# A minibinder for a Thermoprotei agglutinin C-terminal domain-containing protein

Target sequence: MSSDKLHVSEVVKLVSKEVKGLWGKILFYVKSWFRDLLYEPIYIEELHKFLEKWRKEVLPELAYTSEVFDCDDFGAYFKAWLTKESGKNCVAEAIGIVHVPDVGEAMHEWNVVLARLPMGEVKVLHVEPQIGQVLIEHSYDGWKYNLVWVIM

Starting binder, 91 residues: MSKKEAIKILEKVLKEMKKIFKGDVNDISSKSDKFRKTFKKLRDNSDDKQDKALYKRLRRKTPFEVPDKEFGKMAILSIMLIIKHIIKRLQ

Co-folded model of the target and the binder:
């Protein structure tokens, strides 16, 4: 109860499941960076409250104070911001490829978050920081987010 | 400007962005002034503070020059993402 932390080996296993295929997993292990021995998942209800604050307070201020933010800046900033606001090392930058059906693919950066469900299970949630939303089934309105690697 | 009118404009821009994404991403450079003016018009005619900020970000993200193909695709993807988000907010 008081120790809700996961060893880095458990975190690597959890996050690697988000990557499909043998070659994908090999690339994930080669490129990803895990900087801590222990990680603390955020409760999913807390995550939703922080995401509301991000959408309503942080993102609008960035539009008026920052002129150079692209997708990797949003990923890096959300990671630092959520870590500071929650006091938990539960968030990574996620780098991968977004597939837009019938249109094409592009490299993209977003976030993955270690979230604890009410029943205690830890899940890896994907978050698009540019809109402050958790992605359902690794997608946004039919756009598929394919994870390649993380910086955690 | 009504929400329906704004959605119609955004859907037209989204269609153009998809065409550029599929084809020659350098076409965004020749059309960037048009897109930036469109986002400014949408921003100035919106009453919602969050939507205004999203329109301002769209204007800033619309590149004037495309240094390479991958940069162009990444920028257009982000623009399309924000447009889709605004459309959902207006509905």
């Amino acid at each position: 109860m008081s120790s809700d932390k996961l060893h880095v080996s458990e975190v690597v296993k959890l996050v690697s499941k988000e990557v499909k295929g043998l070659w994908g997993k090999i690339l994930f292990y080669v490129k990803s960076w895990f900087r801590d021995l222990l990680y603390e998942p955020i409760y999913i209800e807390e995550l939703h409250k922080f995401l509301e604050k991000w959408r309503k307070e942080v993102l609008p201020e960035l539009a008026y104070t920052s002129e150079v933010f692209d997708c990797d800046d949003f990923g890096a900033y959300f990671k630092a911001w959520l870590t500071k606001e929650s006091g938990k090392n539960c968030v990574a930058e996620a780098i991968g490829i977004v597939h837009v059906p019938d249109v094409g693919e592009a490299m993209h950066e977003w976030n993955v978050v270690l979230a604890r469900l009410p029943m205690g299970e830890v899940k890896v949630l994907h978050v698009e920081p540019q809109i402050g939303q958790v992605l359902i089934e690794h997608s946004y309105d039919g756009w598929k987010y394919n994870l390649v690697w993380v910086i955690m | 400007m009504s929400k329906k009118e704004a959605i119609k404009i955004l859907e037209k821009v989204l269609k153009e962005m998809k065409k550029i994404f599929k084809g020659d991403v350098n076409d965004i450079s020749s059309k960037s002034d048009k897109f930036r003016k469109t986002f400014k018009k949408l921003r100035d005619n919106s009453d919602d503070k969050q939507d205004k900020a999203l329109y301002k970000r769209l204007r800033r993200k619309t590149p004037f020059e495309v240094p390479d193909k991958e940069f162009g695709k990444m920028a257009i993807l982000s623009i399309m993402l924000i447009i889709k988000h605004i459309i959902k907010r207006l509905q």

The site on this Thermoprotei protein combined a helical patch around Pro60 and Tyr64, a strand segment from Val103 to His108, and loops bearing Tyr140, Asp141 and Trp143. Binder helix 1 met the strand, helix 3 met the helical patch, and helix 4 spanned the strand and loops. All structures and outcomes below were computed predictions, untested by experiment.

## 1. Phenylalanine 21 to leucine

Phe21, in helix 1, lay across target Val103 to Ala106. The leucine variant was predicted to be strongly affinity-lowering and was dropped. Leu21 reached only Val103, suggesting that this strand needed the ring's broad face.

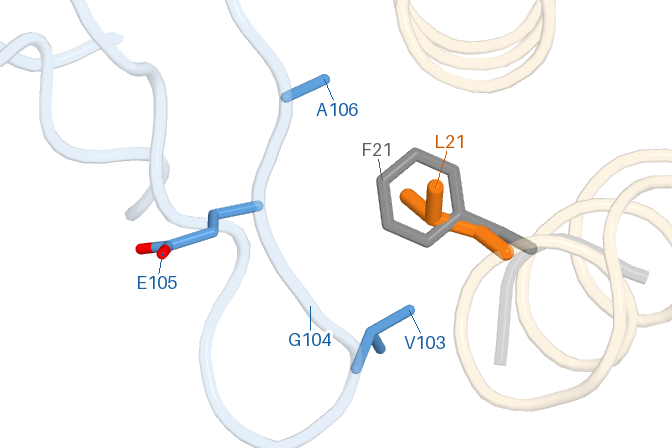
Phenylalanine 21 (gray) to leucine (orange), with target Val103 to Ala106 (blue). These views use one predicted model apiece and draw its polar contacts as dashes; some don't hold up in repeat predictions, and the text doesn't count them.

## 2. Alanine 53 to lysine

Ala53, in helix 3, rested against target Pro60. The sequence containing lysine bound more loosely in the prediction and was set aside. Lys53 added a salt bridge to target Glu61, but binder Lys56 and Lys73 lost contacts, perhaps because the longer chain shifted the fit.

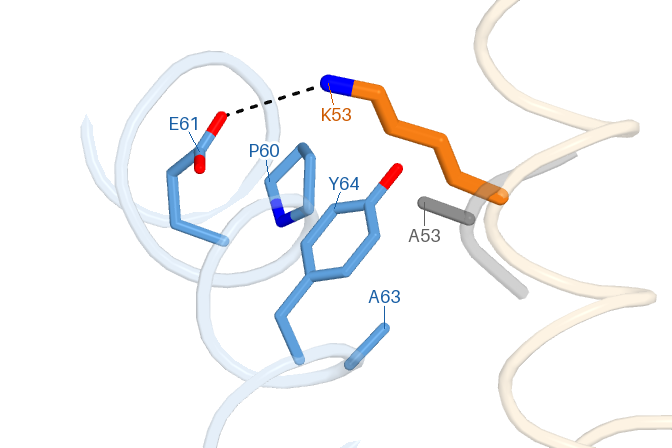
Alanine 53 to lysine, with target Pro60 and Glu61.

## 3. Lysine 52 to arginine

Lys52, in helix 3, grazed target Tyr64. The edit left a binder of about equal predicted strength and was not kept. Arginine preserved both the charge and the marginal contact.

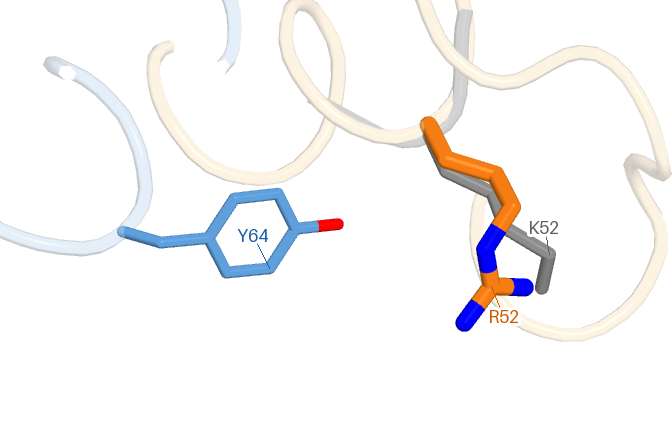
Lysine 52 to arginine, with target Tyr64.

## 4. Arginine 57 to threonine, phenylalanine 71 to tyrosine

Arg57, in helix 3, touched target Phe74 and hydrogen-bonded to the Gln130 backbone; Phe71, in helix 4, had no stable contact. This variant was expected to bind more tightly than the baseline and replaced it. Thr57 only brushed target Ala63 and Phe74, and Tyr71 found no lasting partner, so the contacts did not explain the gain.

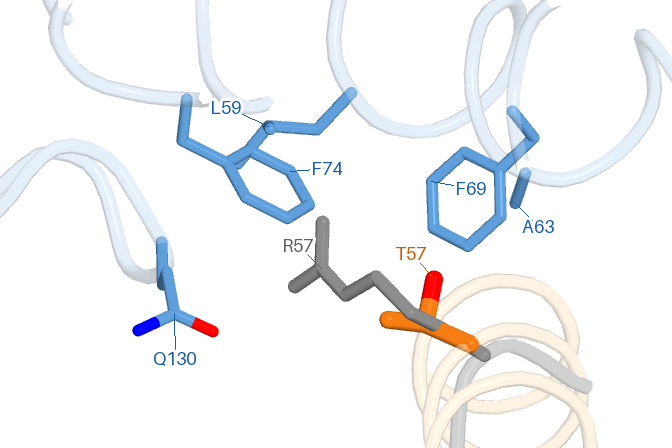
Arginine 57 to threonine, with target Ala63, Phe74 and Gln130.

## 5. Lysine 18 to arginine, lysine 84 to alanine

Lys18, in helix 1, touched target Val103; Lys84, in helix 4, lay against target Tyr140 and Trp143 and paired with Asp141. The variant was modelled as affinity-lowering and discarded. Arg18 kept its contact, whereas Ala84 lost the salt bridge and most packing, the likelier cause, although neither edit was tested alone.

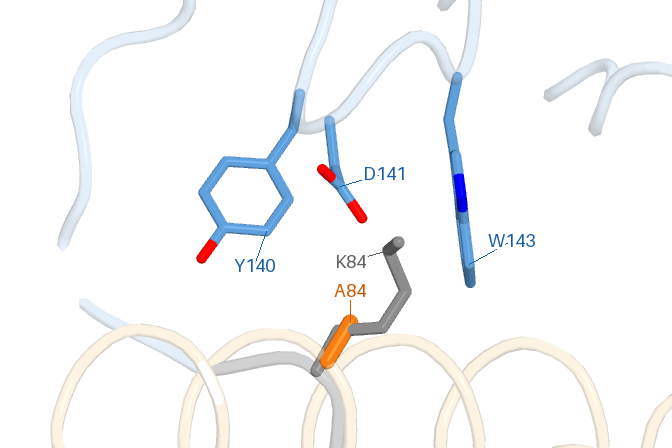
Lysine 84 to alanine, with target Tyr140, Asp141 and Trp143.

## 6. Arginine 60 to asparagine

Arg60, in helix 3, hydrogen-bonded to the target's Ser66 backbone. The sequence containing asparagine was predicted to bind more tightly and became the baseline. Asn60 bonded to the target's Ala63 backbone instead, as did binder Lys56, which also paired with target Glu67. The short amide probably let the helix settle more favorably.

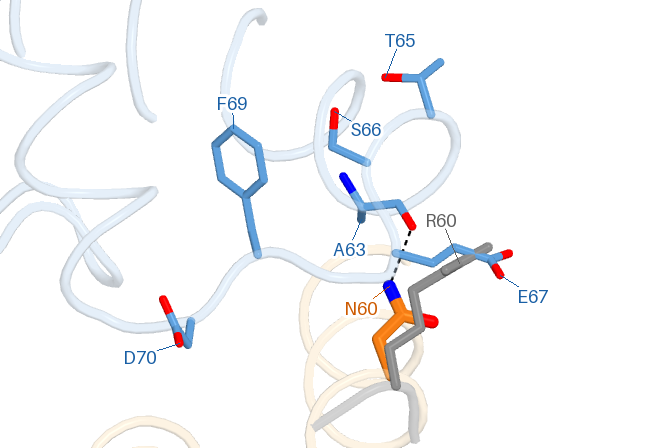
Arginine 60 to asparagine, with target Ala63, Ser66 and Glu67.

## 7. Asparagine 60 to tyrosine, glutamate 70 to alanine, lysine 84 to arginine

Asn60 and helix 4's Glu70 bonded to the target backbone at Ala63 and Met107, respectively; Lys84 paired with target Asp141. The edits left a much weaker predicted binder and were dropped. Arg84 kept the salt bridge, but both backbone bonds vanished, plausibly explaining the decline.

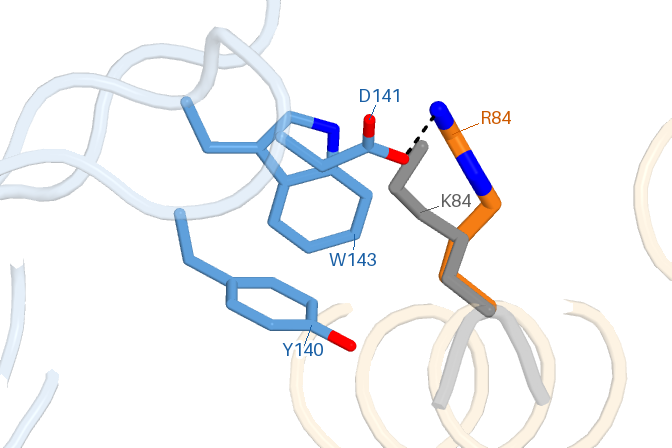
Lysine 84 to arginine, with target Tyr140, Asp141 and Trp143.

## 8. Phenylalanine 21 to alanine, lysine 52 to tyrosine, alanine 53 to asparagine

Phe21 covered the target strand, Lys52 skimmed target Tyr64, and Ala53 met target Pro60. The variant was expected to bind far less tightly than the baseline, which stood. Ala21 reached only Val103, Tyr52 had no stable contact, and Asn53 stayed on Pro60. Losing the ring probably contributed, as in step 1.

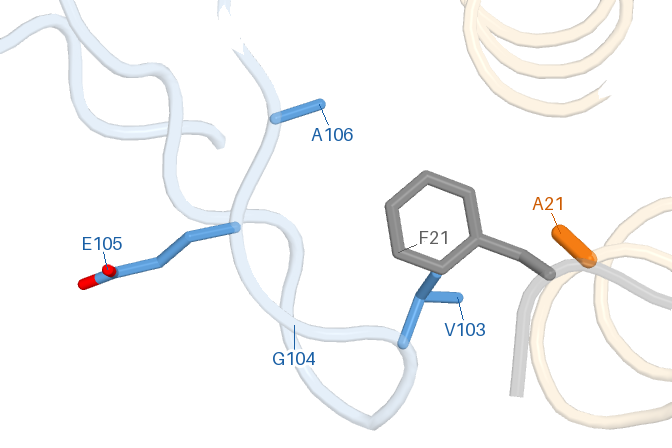
Phenylalanine 21 to alanine, with target Val103 to Ala106.

## 9. Phenylalanine 21 to arginine, isoleucine 82 to alanine

Phe21 spanned the target strand, while Ile82, in helix 4, brushed target Gln130. The variant was computed to be strongly affinity-lowering and was rejected. Neither new residue could be placed reliably, so blaming the missing ring was only an inference from earlier steps.

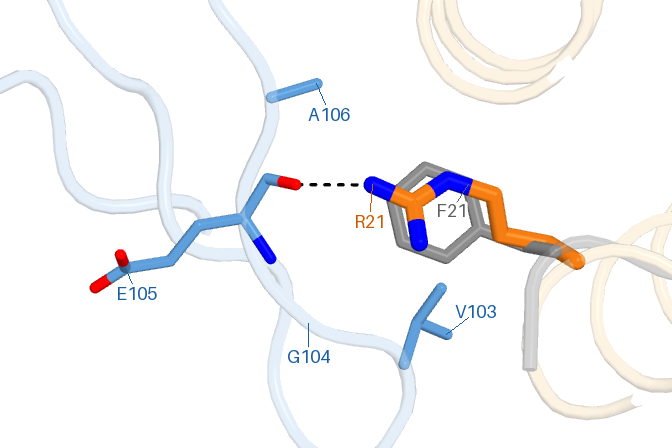
Phenylalanine 21 to arginine, with target Val103 to Ala106.

## 10. Asparagine 60 to tyrosine

Asn60 bonded to the target's Ala63 backbone and touched Glu67. The sequence containing tyrosine bound far more loosely in the model and was dropped. Tyr60 still touched Glu67 but lost the bond, and binder Lys56 lost its polar contacts. The rigid ring apparently could not reach the backbone as asparagine and arginine had, which could also account for step 7.

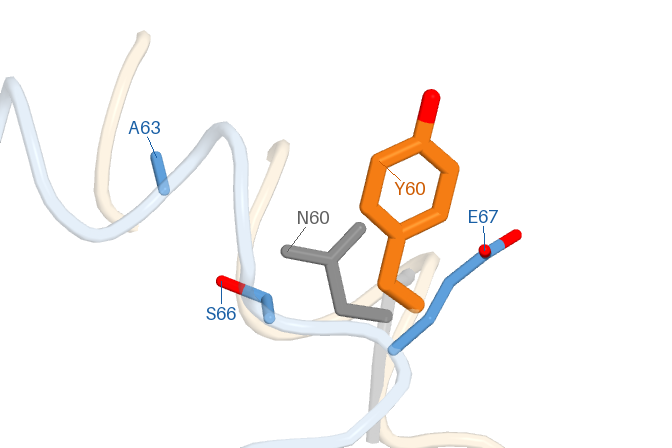
Asparagine 60 to tyrosine, with target Ala63, Ser66 and Glu67.

## 11. Alanine 53 to leucine, leucine 54 to glutamine

In helix 3, Ala53 met target Pro60 and Leu54 grazed target Gln130. The edits left a weaker predicted binder and were discarded. Leu53 spread onto target Ala63 and Tyr64, binder Lys56 lost hold of Ala63, and Gln54 had no lasting contact. Crowding was plausible, though replacing hydrophobic Leu54 may also have mattered.

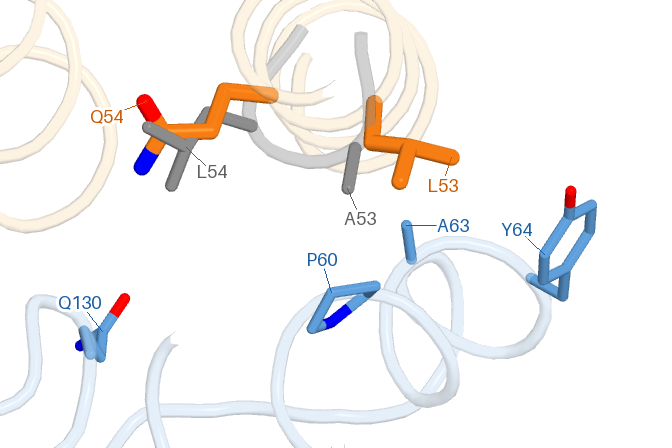
Alanine 53 to leucine and leucine 54 to glutamine, with target Pro60, Ala63, Tyr64 and Gln130.

## 12. Leucine 77 to phenylalanine, leucine 81 to lysine

In helix 4, Leu77 nestled among target Val98, Ala106, His108 and Trp143; Leu81 met target Glu128, Tyr140 and Trp143. The variant was expected to bind less tightly than the baseline, which remained. Phe77 traded target Ala106 for Val100 and Tyr145. Lys81 paired with Glu128 and gained hydrogen bonds, which perhaps failed to repay the cost of burying its charge.

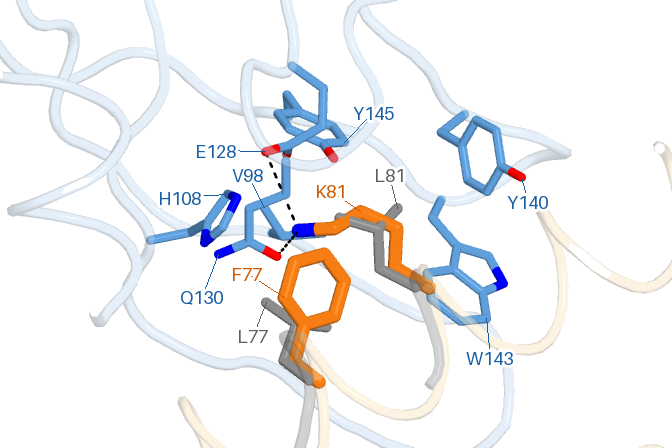
Leucine 77 to phenylalanine and leucine 81 to lysine, with target His108, Glu128 and Trp143.

## 13. Leucine 77 to phenylalanine, lysine 84 to arginine

Leu77 and Lys84 both touched target Trp143, and Lys84 paired with Asp141. The variant was predicted to be roughly affinity-preserving and was not adopted. Phe77 packed as in step 12, and Arg84 retained the salt bridge. This tolerance pointed to Lys81 as the earlier liability.

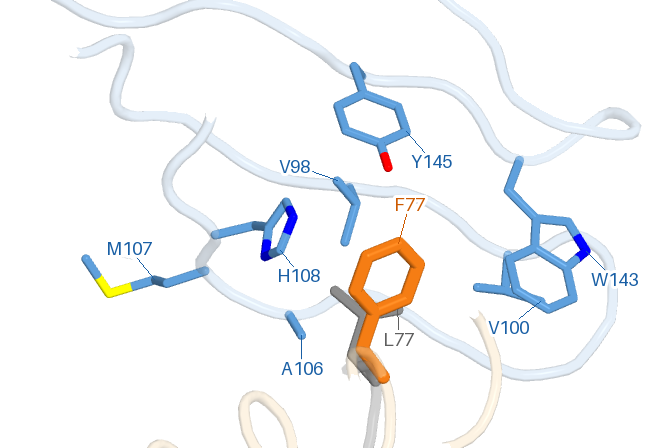
Leucine 77 to phenylalanine, with target Val98, Val100, Trp143 and Tyr145.

## 14. Methionine 74 to glutamine

Met74, in helix 4, leaned on target Met107. The sequence containing glutamine bound with essentially unchanged predicted tightness, and the baseline stood. Gln74 kept the contact and bonded to Met107's backbone, perhaps just offsetting the cost of dehydrating an amide.

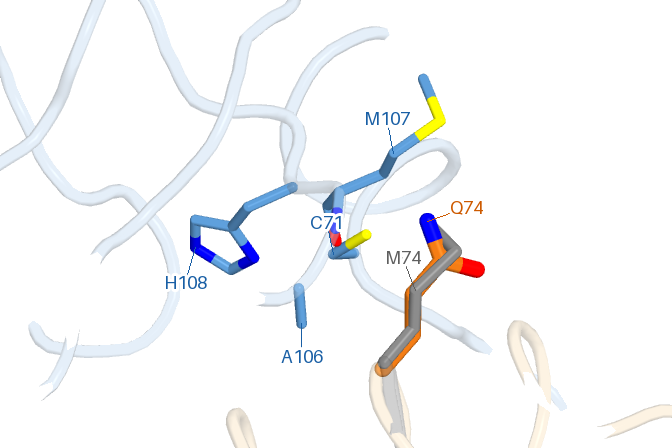
Methionine 74 to glutamine, with target Cys71 and Met107.

## 15. Lysine 19 to glutamate

Lys19, in helix 1, had no persistent target contact. The edit left a comparably good predicted binder and was not retained. Glu19 also stayed clear, probably explaining why charge reversal mattered little.

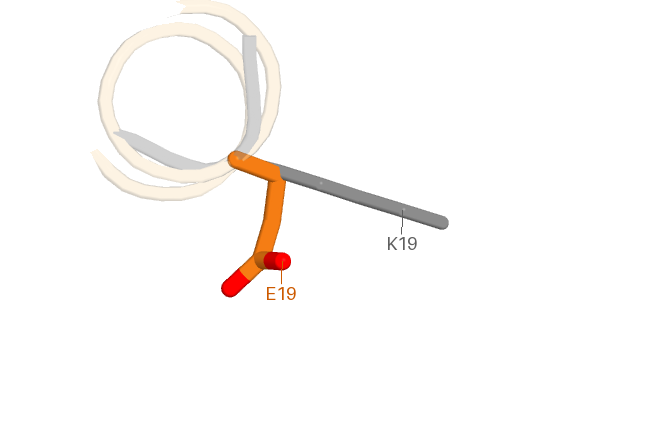
Lysine 19 to glutamate, with no target residue near enough to show.

## 16. Serine 32 to alanine, glutamine 50 to glutamate, methionine 74 to glutamine

Ser32, in helix 2, lacked a stable target partner; Gln50, in helix 3, touched target Lys56, and Met74 touched target Met107. The variant was expected to bind about as well as the baseline, which stayed. Contacts at these positions barely changed, apart from the Gln74 backbone bond, which again brought no evident benefit.

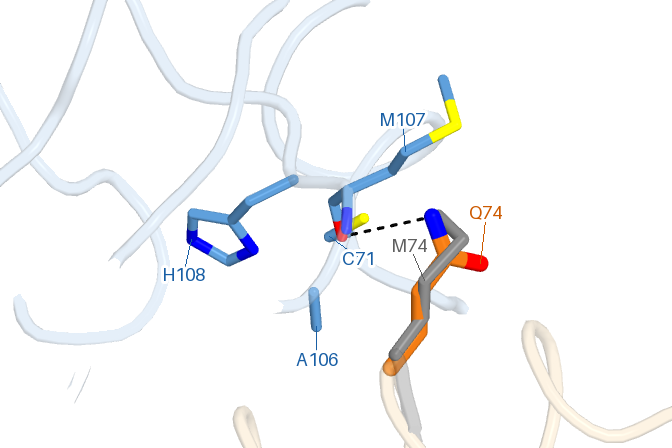
Methionine 74 to glutamine, with target Cys71, Met107 and His108.

## 17. Alanine 53 to glycine, lysine 56 to glutamate, lysine 61 to leucine

Along helix 3, Ala53 met target Pro60, Lys56 engaged target Ala63, Tyr64 and Glu67, and Lys61 engaged target Phe69, Phe74 and Gln130. The edits left a stronger predicted binder, which became the baseline. Gly53 only skimmed the surface, Glu56 kept the packing without the polar bonds, and Leu61 settled on target Asp70 and Cys71. Binder Lys22, Arg43 and Lys49 gained contacts, suggesting a shifted fit that could not be credited to any one edit.

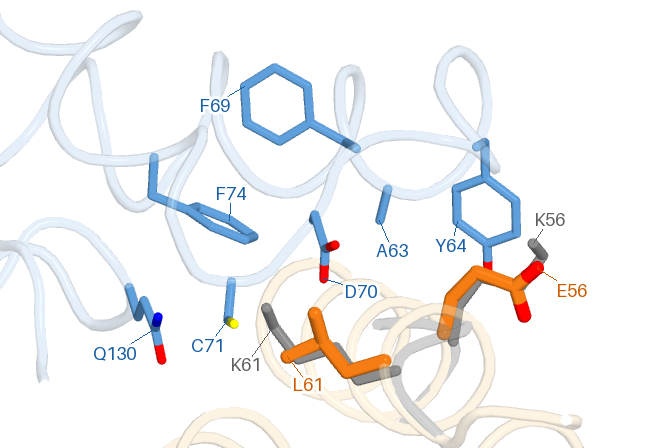
Lysine 56 to glutamate and lysine 61 to leucine, with target Ala63, Tyr64, Asp70 and Cys71.

## 18. Histidine 85 to methionine

His85, in helix 4, rested on target Ile131. The variant was modelled as affinity-lowering and dropped. Met85 still touched Ile131, while distant binder residues Arg43 and Gln50 lost contacts; the local packing offered no clear explanation.

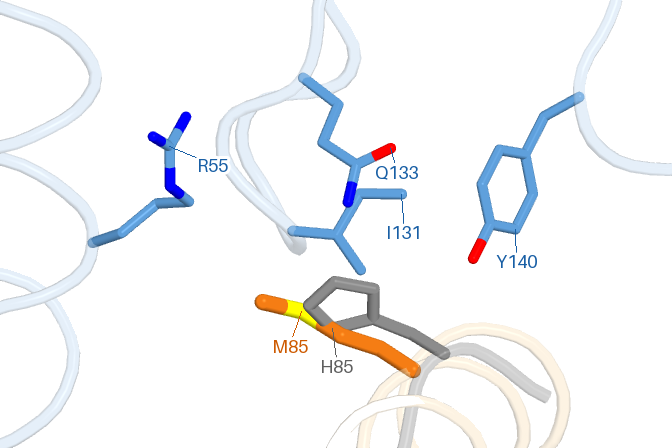
Histidine 85 to methionine, with target Arg55, Ile131 and Tyr140.

## The resulting design and the target's preferences

The best design came from step 17 and was predicted to bind far better than the start. It carried Gly53, Glu56, Thr57, Asn60, Leu61 and Tyr71.

Final sequence: MSKKEAIKILEKVLKEMKKIFKGDVNDISSKSDKFRKTFKKLRDNSDDKQDKGLYETLRNLTPFEVPDKEYGKMAILSIMLIIKHIIKRLQ

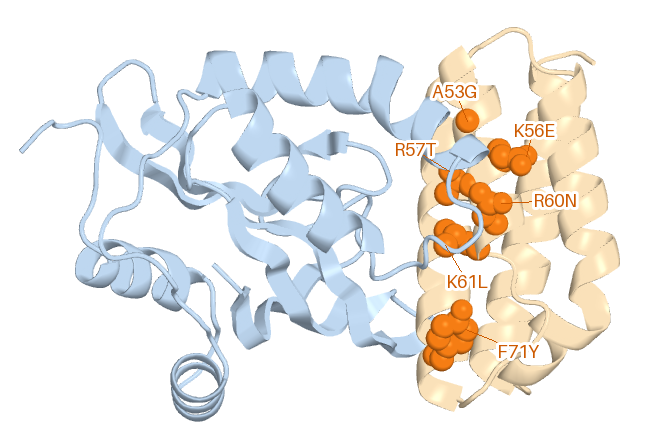
The final complex, with the target pale blue, the binder pale orange and changed side chains as orange spheres.

The predictions favored an aromatic ring at binder position 21, covering the target strand, and a compact amide at 60, bonding to target backbone. On helix 4 they favored hydrophobic residues at 77 and 81 against target Trp143, a long cation at 84 beside target Asp141, and histidine over methionine at 85. On helix 3 they favored a small residue at 53, while Thr57, Glu56 and Leu61 were supported only in combinations.

They argued against shrinking position 21, enlarging 53, placing tyrosine at 60 and, less certainly, burying a charge at 81. An added salt bridge or hydrogen bond did not by itself ensure tighter predicted binding.